Q: The target is glutathione transferase from Chenopodium quinoa: MANIVVWMEVKAHRFDPIATKLIHELLFTDFFGKEIDNAFVEENEAQLAKVLDVYKARLAMSKYLACKYFTLADLDHMPALQYLMRTKVKQLIDERPHVSAWCKDGLTRLAWEKVWALQEKRLKWLN

The starting nanobody is: QVQLQESGGGLVQAGGSLRLSCAASGNTFGLDFMGWYRQAPGKEREFVAAIDSGGETNYADSVKGRFTISRDNAKNTVYLQMNSLKPEDTAVYYCASIAYGYWGQGTQVTVSS

The two are predicted to dock like this:
């Protein structure tokens, strides 16, 4: 479906570059013996806010990104969202009610919770 | 979206060396945090080494000083140089994109005494 592909491309080119930088900086810098660069975080938070405004506008008109039901376009975001919701970036999502609702809907799905439980065990070995 | 393919495993005598490679293909976005894990028979998968996009590394205590992780960003490839190998290093070694939870199929390393 063309909308699914479009939103997967939005994820890959707009969302992921910023989300990955924030996840790495906020959750994994200590693991690599580095300190958090707060200016870098602030810059990427501002850029993420712009991306989330695009998501906000779409999710105000549709329960899910690509269409009226949950698709791969939504599912692809869950790994990054699970990490981000553990950081101060959660505030950027929570202040956008439609984005927050969409995020919580995806993260509470039973199939995703099982996948995350396996991922979380693996991450404990890094900490 | 991302495919990880390990190579370079095999049989080696204790004290020997091996170099593992992990080639990434497909949509390679999100390979900033790469690592190696290993799983011996009957044991849980354990962390071995990790590298970030800037080349900073972290190692499990059991391999520090013996193993070196490195990367070639132009080739989207991560390496694990394993020196002074011990029988307890025998395991299937997995390459991982840790932030995205992608795993390779694994490559067998067997260290004979």

A: All structures and binding changes here come from computational predictions, not measurements.

Q: Numbering each chain sequentially, what happens with serine in place of the binder's Asn27, leucine in place of Phe29, glycine in place of Glu56 and aspartate in place of Asn58?

A: Predicted binding is much weaker. Originally, Phe29 rests against target Asp16, Glu56 meets target Phe32 and Lys34, and Asn58 hydrogen-bonds to the backbone of target Phe31. The candidate has no reliable placement, and no single edit can be blamed.

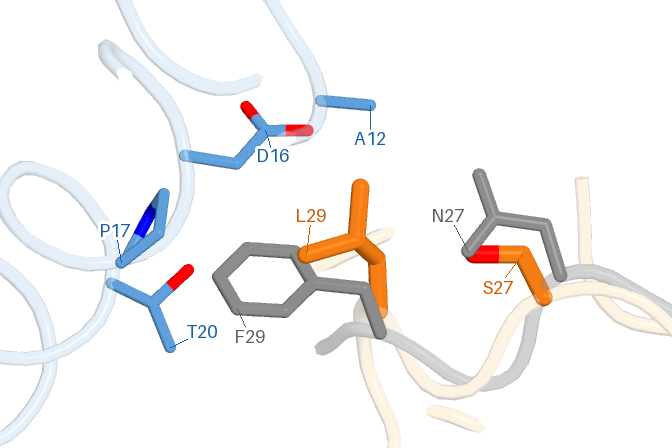
Leucine in place of Phe29 and serine in place of Asn27, overlaid on the earlier pose near target Ala12 and Asp16, with old side chains gray, new ones orange and target residues blue. Each close-up shows one of several predicted models, with close polar atoms joined by dashes; only those that persist from model to model count as bonds in the text.

Q: And glutamate in place of Asp52?

A: It underperforms in silico. Asp52 contacts target His24 and Phe32 and forms a salt bridge with target Lys34. Glutamate's contacts are uncertain, but it keeps the charge, so its extra length may fit poorly.

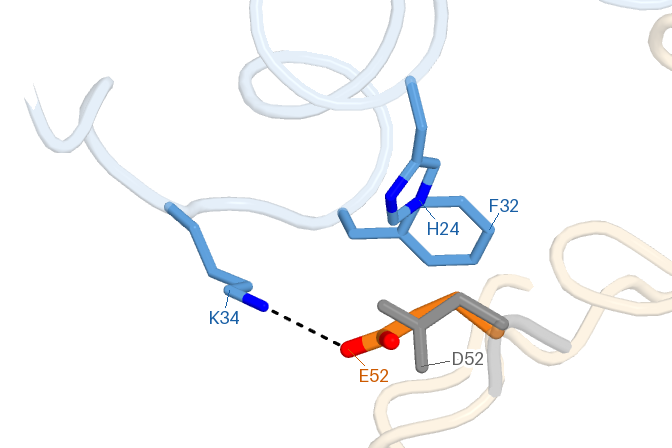
Glutamate in place of Asp52, near target His24, Phe32 and Lys34.

Q: What about arginine in place of Asn27, isoleucine in place of Phe29, serine in place of Thr57 and glycine in place of Tyr100?

A: Predicted binding is essentially unchanged, so the start remains the running best. Position 29 loses its contact with target Asp16, and position 100 its hydrogen bond to target Thr20, suggesting neither is indispensable.

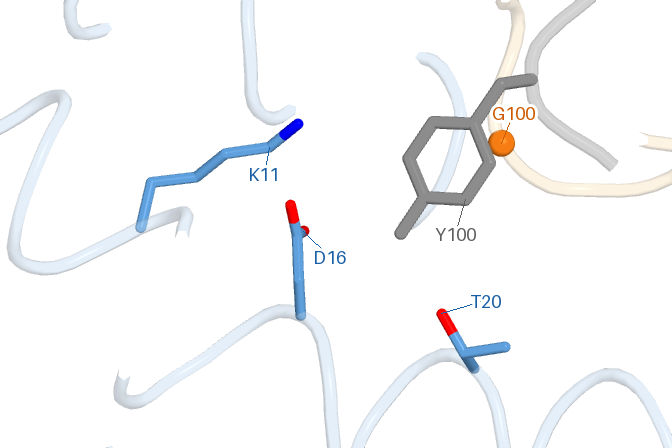
Glycine in place of Tyr100, near target Thr20.

Q: Aspartate in place of Phe33, leucine in place of Ile51, and tryptophan in place of both Ile98 and Ala99?

A: These are expected to reduce affinity. Phe33 normally nestles against target Phe28, Phe31 and Phe32, and Ile98 against target Leu126. Charge or bulk could disrupt that packing, though the new arrangement is unclear.

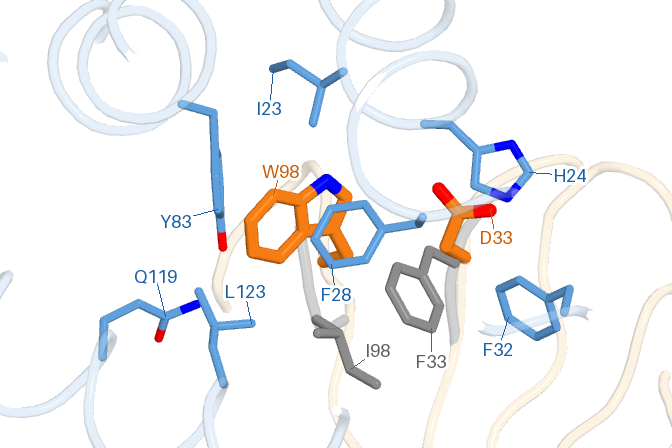
Tryptophan in place of Ile98 and aspartate in place of Phe33, overlaid on the earlier pose near target Phe28 and Gln119.

Q: Methionine in place of Phe29, asparagine in place of Asp52, leucine in place of Thr57 and aspartate in place of Tyr100?

A: The modelled interaction gets weaker, with no dependable pose. Neutralizing Asp52 would remove its salt bridge to target Lys34, one possible cause among several.

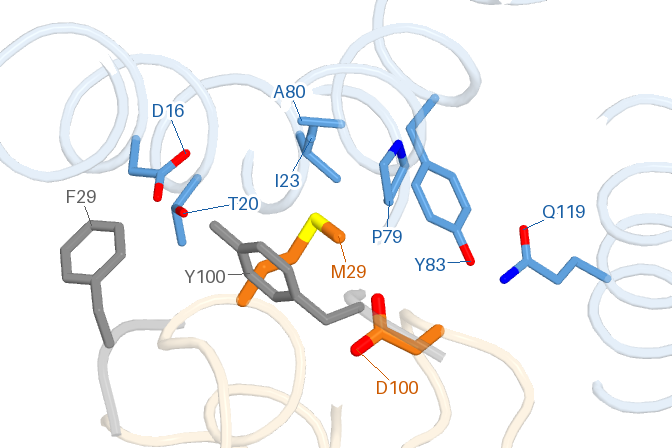
Aspartate in place of Tyr100 and methionine in place of Phe29, near target Asp16 and Thr20.

Q: How does leucine in place of Asn58 fare?

A: It is predicted to destabilize the complex greatly. Its placement is unresolved, but leucine's side chain cannot hydrogen-bond to the backbone of target Phe31, which probably matters at this CDR2 position.

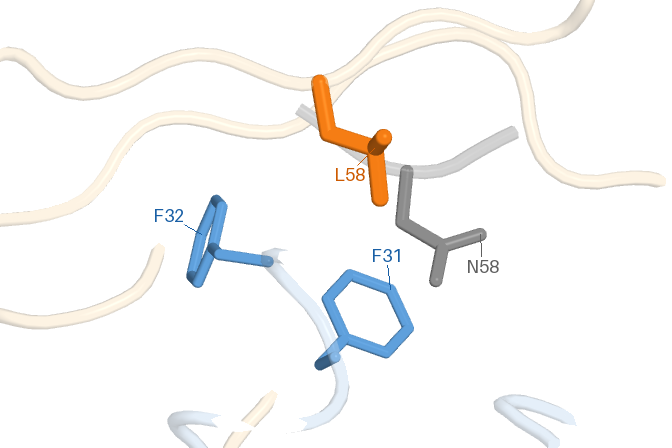
Leucine in place of Asn58, near target Phe31 and Phe32.

Q: And isoleucine in place of Tyr100?

A: Predicted binding is weaker, and the pose uncertain. Isoleucine cannot keep tyrosine's bond to target Thr20, yet the glycine candidate loses it without a net penalty, so that contact alone doesn't explain this.

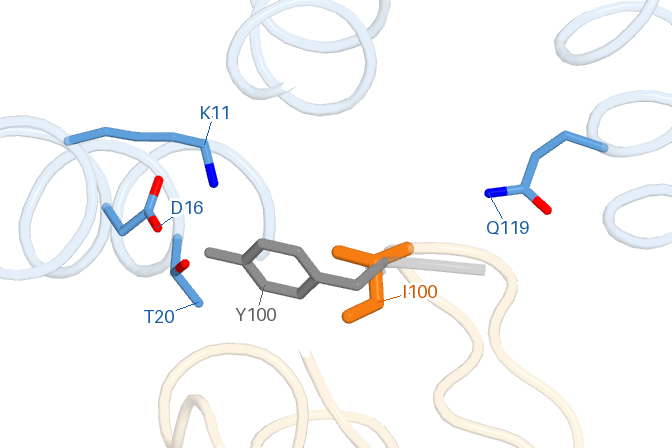
Isoleucine in place of Tyr100, near target Thr20 and Gln119.

Q: What does aspartate in place of Phe33 do alone?

A: It underperforms badly in silico, leaving no trustworthy pose. A small, charged side chain is probably a poor substitute for an aromatic ring among three target phenylalanines, since burying a charge is costly.

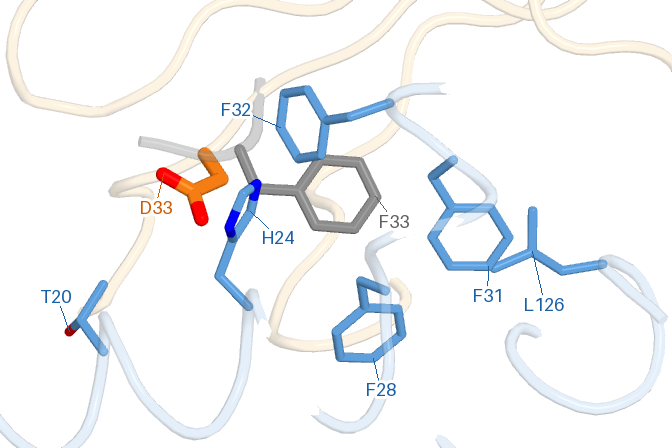
Aspartate in place of Phe33, near target Phe28, Phe31 and Phe32.

Q: And phenylalanine in place of the binder's Asp32?

A: This is expected to enhance affinity greatly, and becomes the running best. Aspartate contacts only target Thr20, whereas the ring also reaches target Ile23 and His24, plausibly burying more nonpolar helix surface. Binder Asp52 gains a hydrogen bond to target His24, as does the Ala99 backbone to target Gln119. Binder Tyr100 trades its bond to target Thr20 for contact with target Pro79.

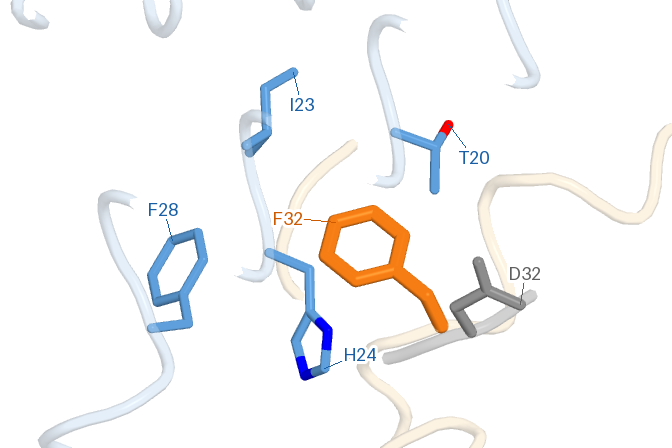
Phenylalanine in place of Asp32, near target Thr20, Ile23 and His24.

Q: Building on that, proline in place of Phe29, tyrosine in place of Gly30 and asparagine in place of Glu56?

A: The modelled interaction gets stronger, and all three carry forward. In CDR1, proline keeps contact with target Asp16 and Pro17 and adds Thr20, while tyrosine hydrogen-bonds to target Lys11 where glycine had no consistent partner. Asn56 still lies against target Phe32 and Lys34. The wider CDR1 footprint may help, but no edit is isolated.

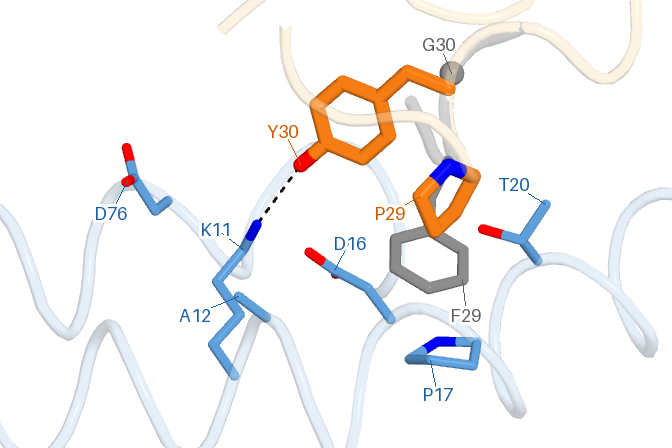
Proline in place of Phe29 and tyrosine in place of Gly30, near target Lys11, Asp16 and Pro17.

Q: Valine in place of Phe33, proline in place of Ile51, glutamate in place of Ser53 and isoleucine in place of Thr57?

A: Predicted binding is far weaker, with no clear docking arrangement. Phe33 contacts the target's phenylalanine cluster and Leu126, while the other three only graze the target. Valine may leave a gap, or proline may distort the backbone.

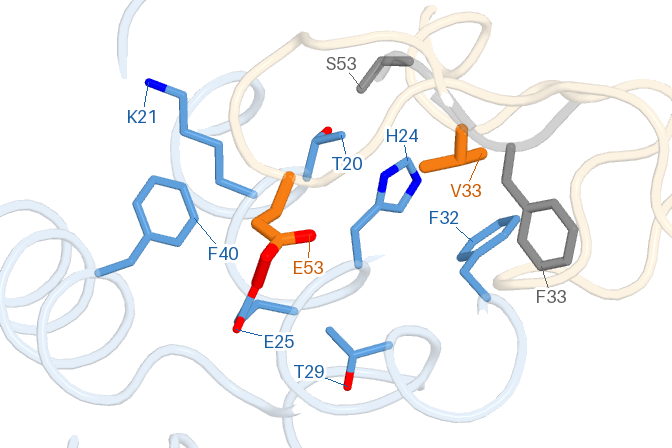
Valine in place of Phe33 and glutamate in place of Ser53, near target His24 and Phe32.

Q: What about aspartate in place of Asn58 by itself?

A: It is expected to reduce affinity sharply. Aspartate sits against target Phe31 and Phe32 but loses the bond to the Phe31 backbone. Asparagine can donate a hydrogen bond and the similarly sized aspartate cannot, suggesting this position needs a donor.

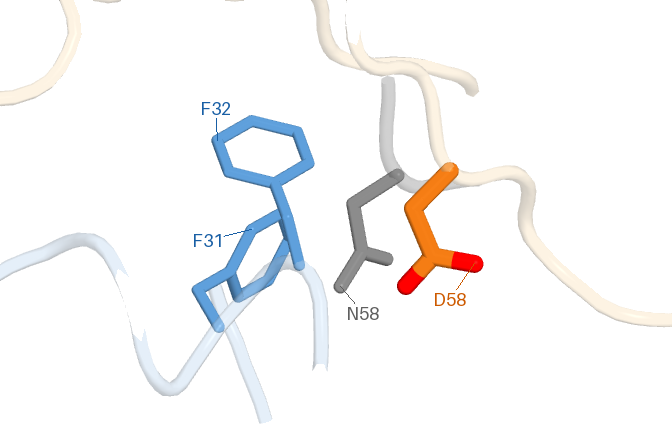
Aspartate in place of Asn58, near target Phe31 and Phe32.

Q: And that edit together with leucine in place of Tyr30, tyrosine in place of Phe33 and aspartate in place of Thr57?

A: The candidate underperforms heavily in silico and cannot be placed reliably. Leucine cannot reproduce Tyr30's bond to target Lys11, but Asp58 alone could account for the drop, so the other edits remain unjudged.

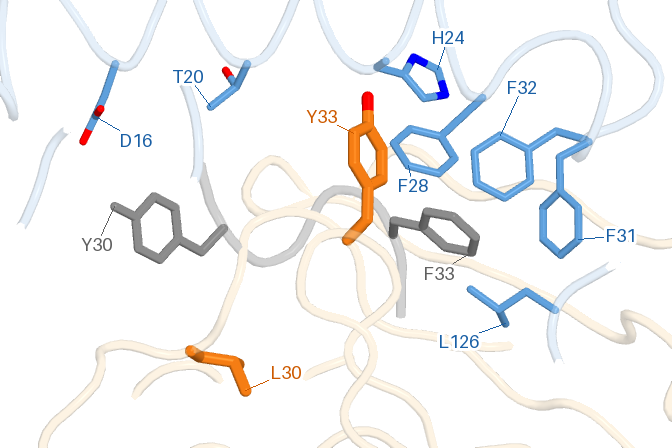
Tyrosine in place of Phe33 and leucine in place of Tyr30, near target Asp16, Phe28 and Phe31.

Q: Histidine in place of Asn27, lysine in place of Asn58, and aspartate in place of both Gly54 and Gly101?

A: Together they are predicted to stabilize the complex, giving a new running best. His27 keeps a hydrogen bond to target Asp16 and adds packing there and on Ala12. Lys58, a donor, preserves the bond to target Phe31 and also meets target Phe32. In CDR3, Asp101 forms a salt bridge with target Arg122, replacing glycine's backbone bond. Asp54 only brushes target His24, and binder Ile98 loses its bond to target Gln119. The credit belongs to the group.

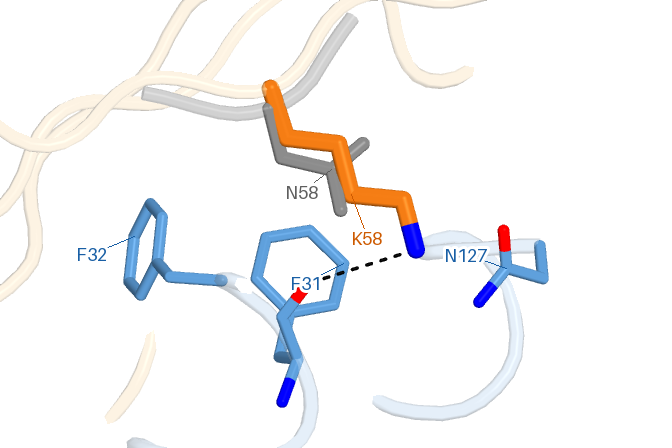
Lysine in place of Asn58, near target Phe31 and Phe32.

Q: How about aspartate in place of Ala50?

A: The modelled interaction gets much weaker. Alanine tucks against target Phe31 and Phe32. No convincing pose emerges, but this nonpolar spot probably tolerates the added charge or size poorly.

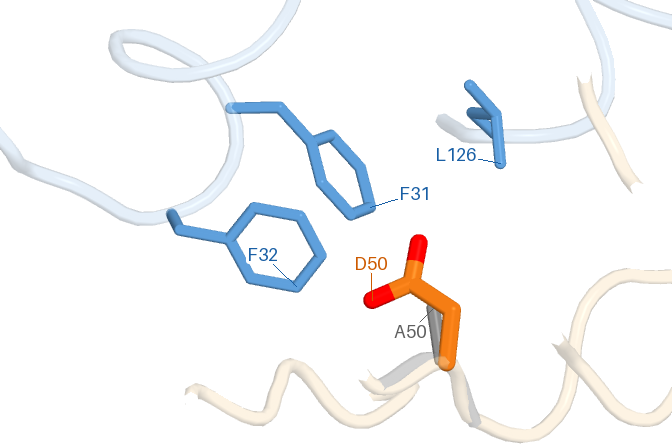
Aspartate in place of Ala50, overlaid on the earlier pose near target Phe31 and Phe32.

Q: Alanine in place of Phe33, leucine in place of Lys58, proline in place of Tyr100 and isoleucine in place of Asp101?

A: These are predicted to destabilize the complex severely. The geometry is uncertain, but they remove the aromatic ring, the donor to target Phe31 and the charge facing target Arg122, any of which could contribute.

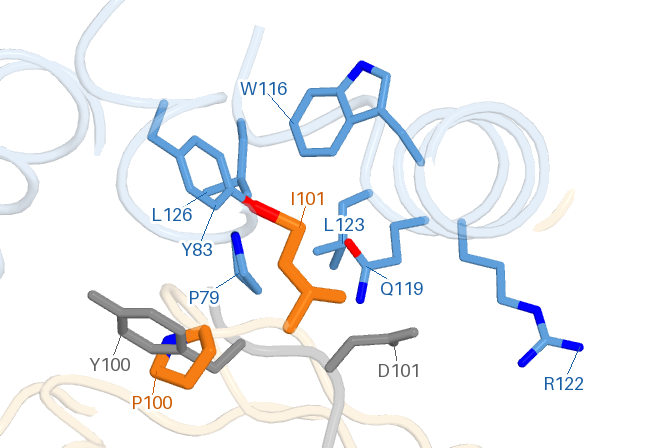
Isoleucine in place of Asp101 and proline in place of Tyr100, near target Pro79 and Arg122.

Q: Which design is best overall?

A: The one carrying His27, Pro29, Tyr30, Phe32, Asp54, Asn56, Lys58 and Asp101. Its predicted binding is far stronger than the start's, and its interface is modelled with confidence.

Its sequence is: QVQLQESGGGLVQAGGSLRLSCAASGHTPYLFFMGWYRQAPGKEREFVAAIDSDGNTKYADSVKGRFTISRDNAKNTVYLQMNSLKPEDTAVYYCASIAYDYWGQGTQVTVSS

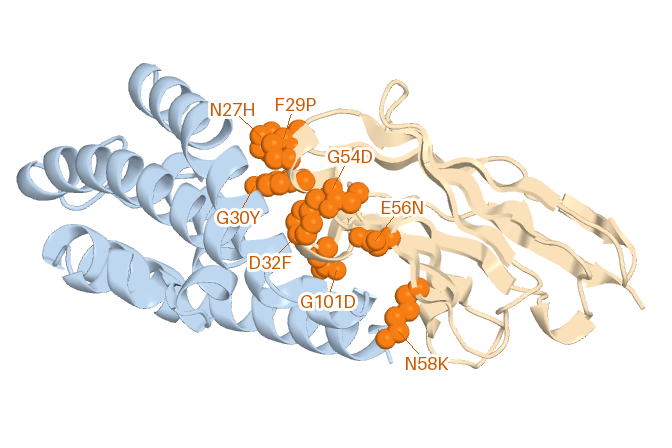
The final complex, with the target pale blue, the binder pale orange and side chains that differ from the start as orange spheres.

Q: What does this target want from a binder?

A: The predictions favor nonpolar cover for the target's Phe28, Phe31 and Phe32, supplied by binder Phe33, Phe47 and the small Ala50, with a hydrogen-bond donor at binder position 58 and aspartate at 52. Phenylalanine at binder position 32, against target Thr20 and His24, gives the clearest single predicted gain.

Binder His27, Pro29 and Tyr30 along that helix, and Asp101 opposite target Arg122, are supported only in combinations. Framework Tyr37, Arg45 and Trp103 contact target Trp125, though no edit probes them. The predictions argue against aspartate at binder positions 33, 50 or 58, leucine at 58, glutamate at 52 and isoleucine at 100.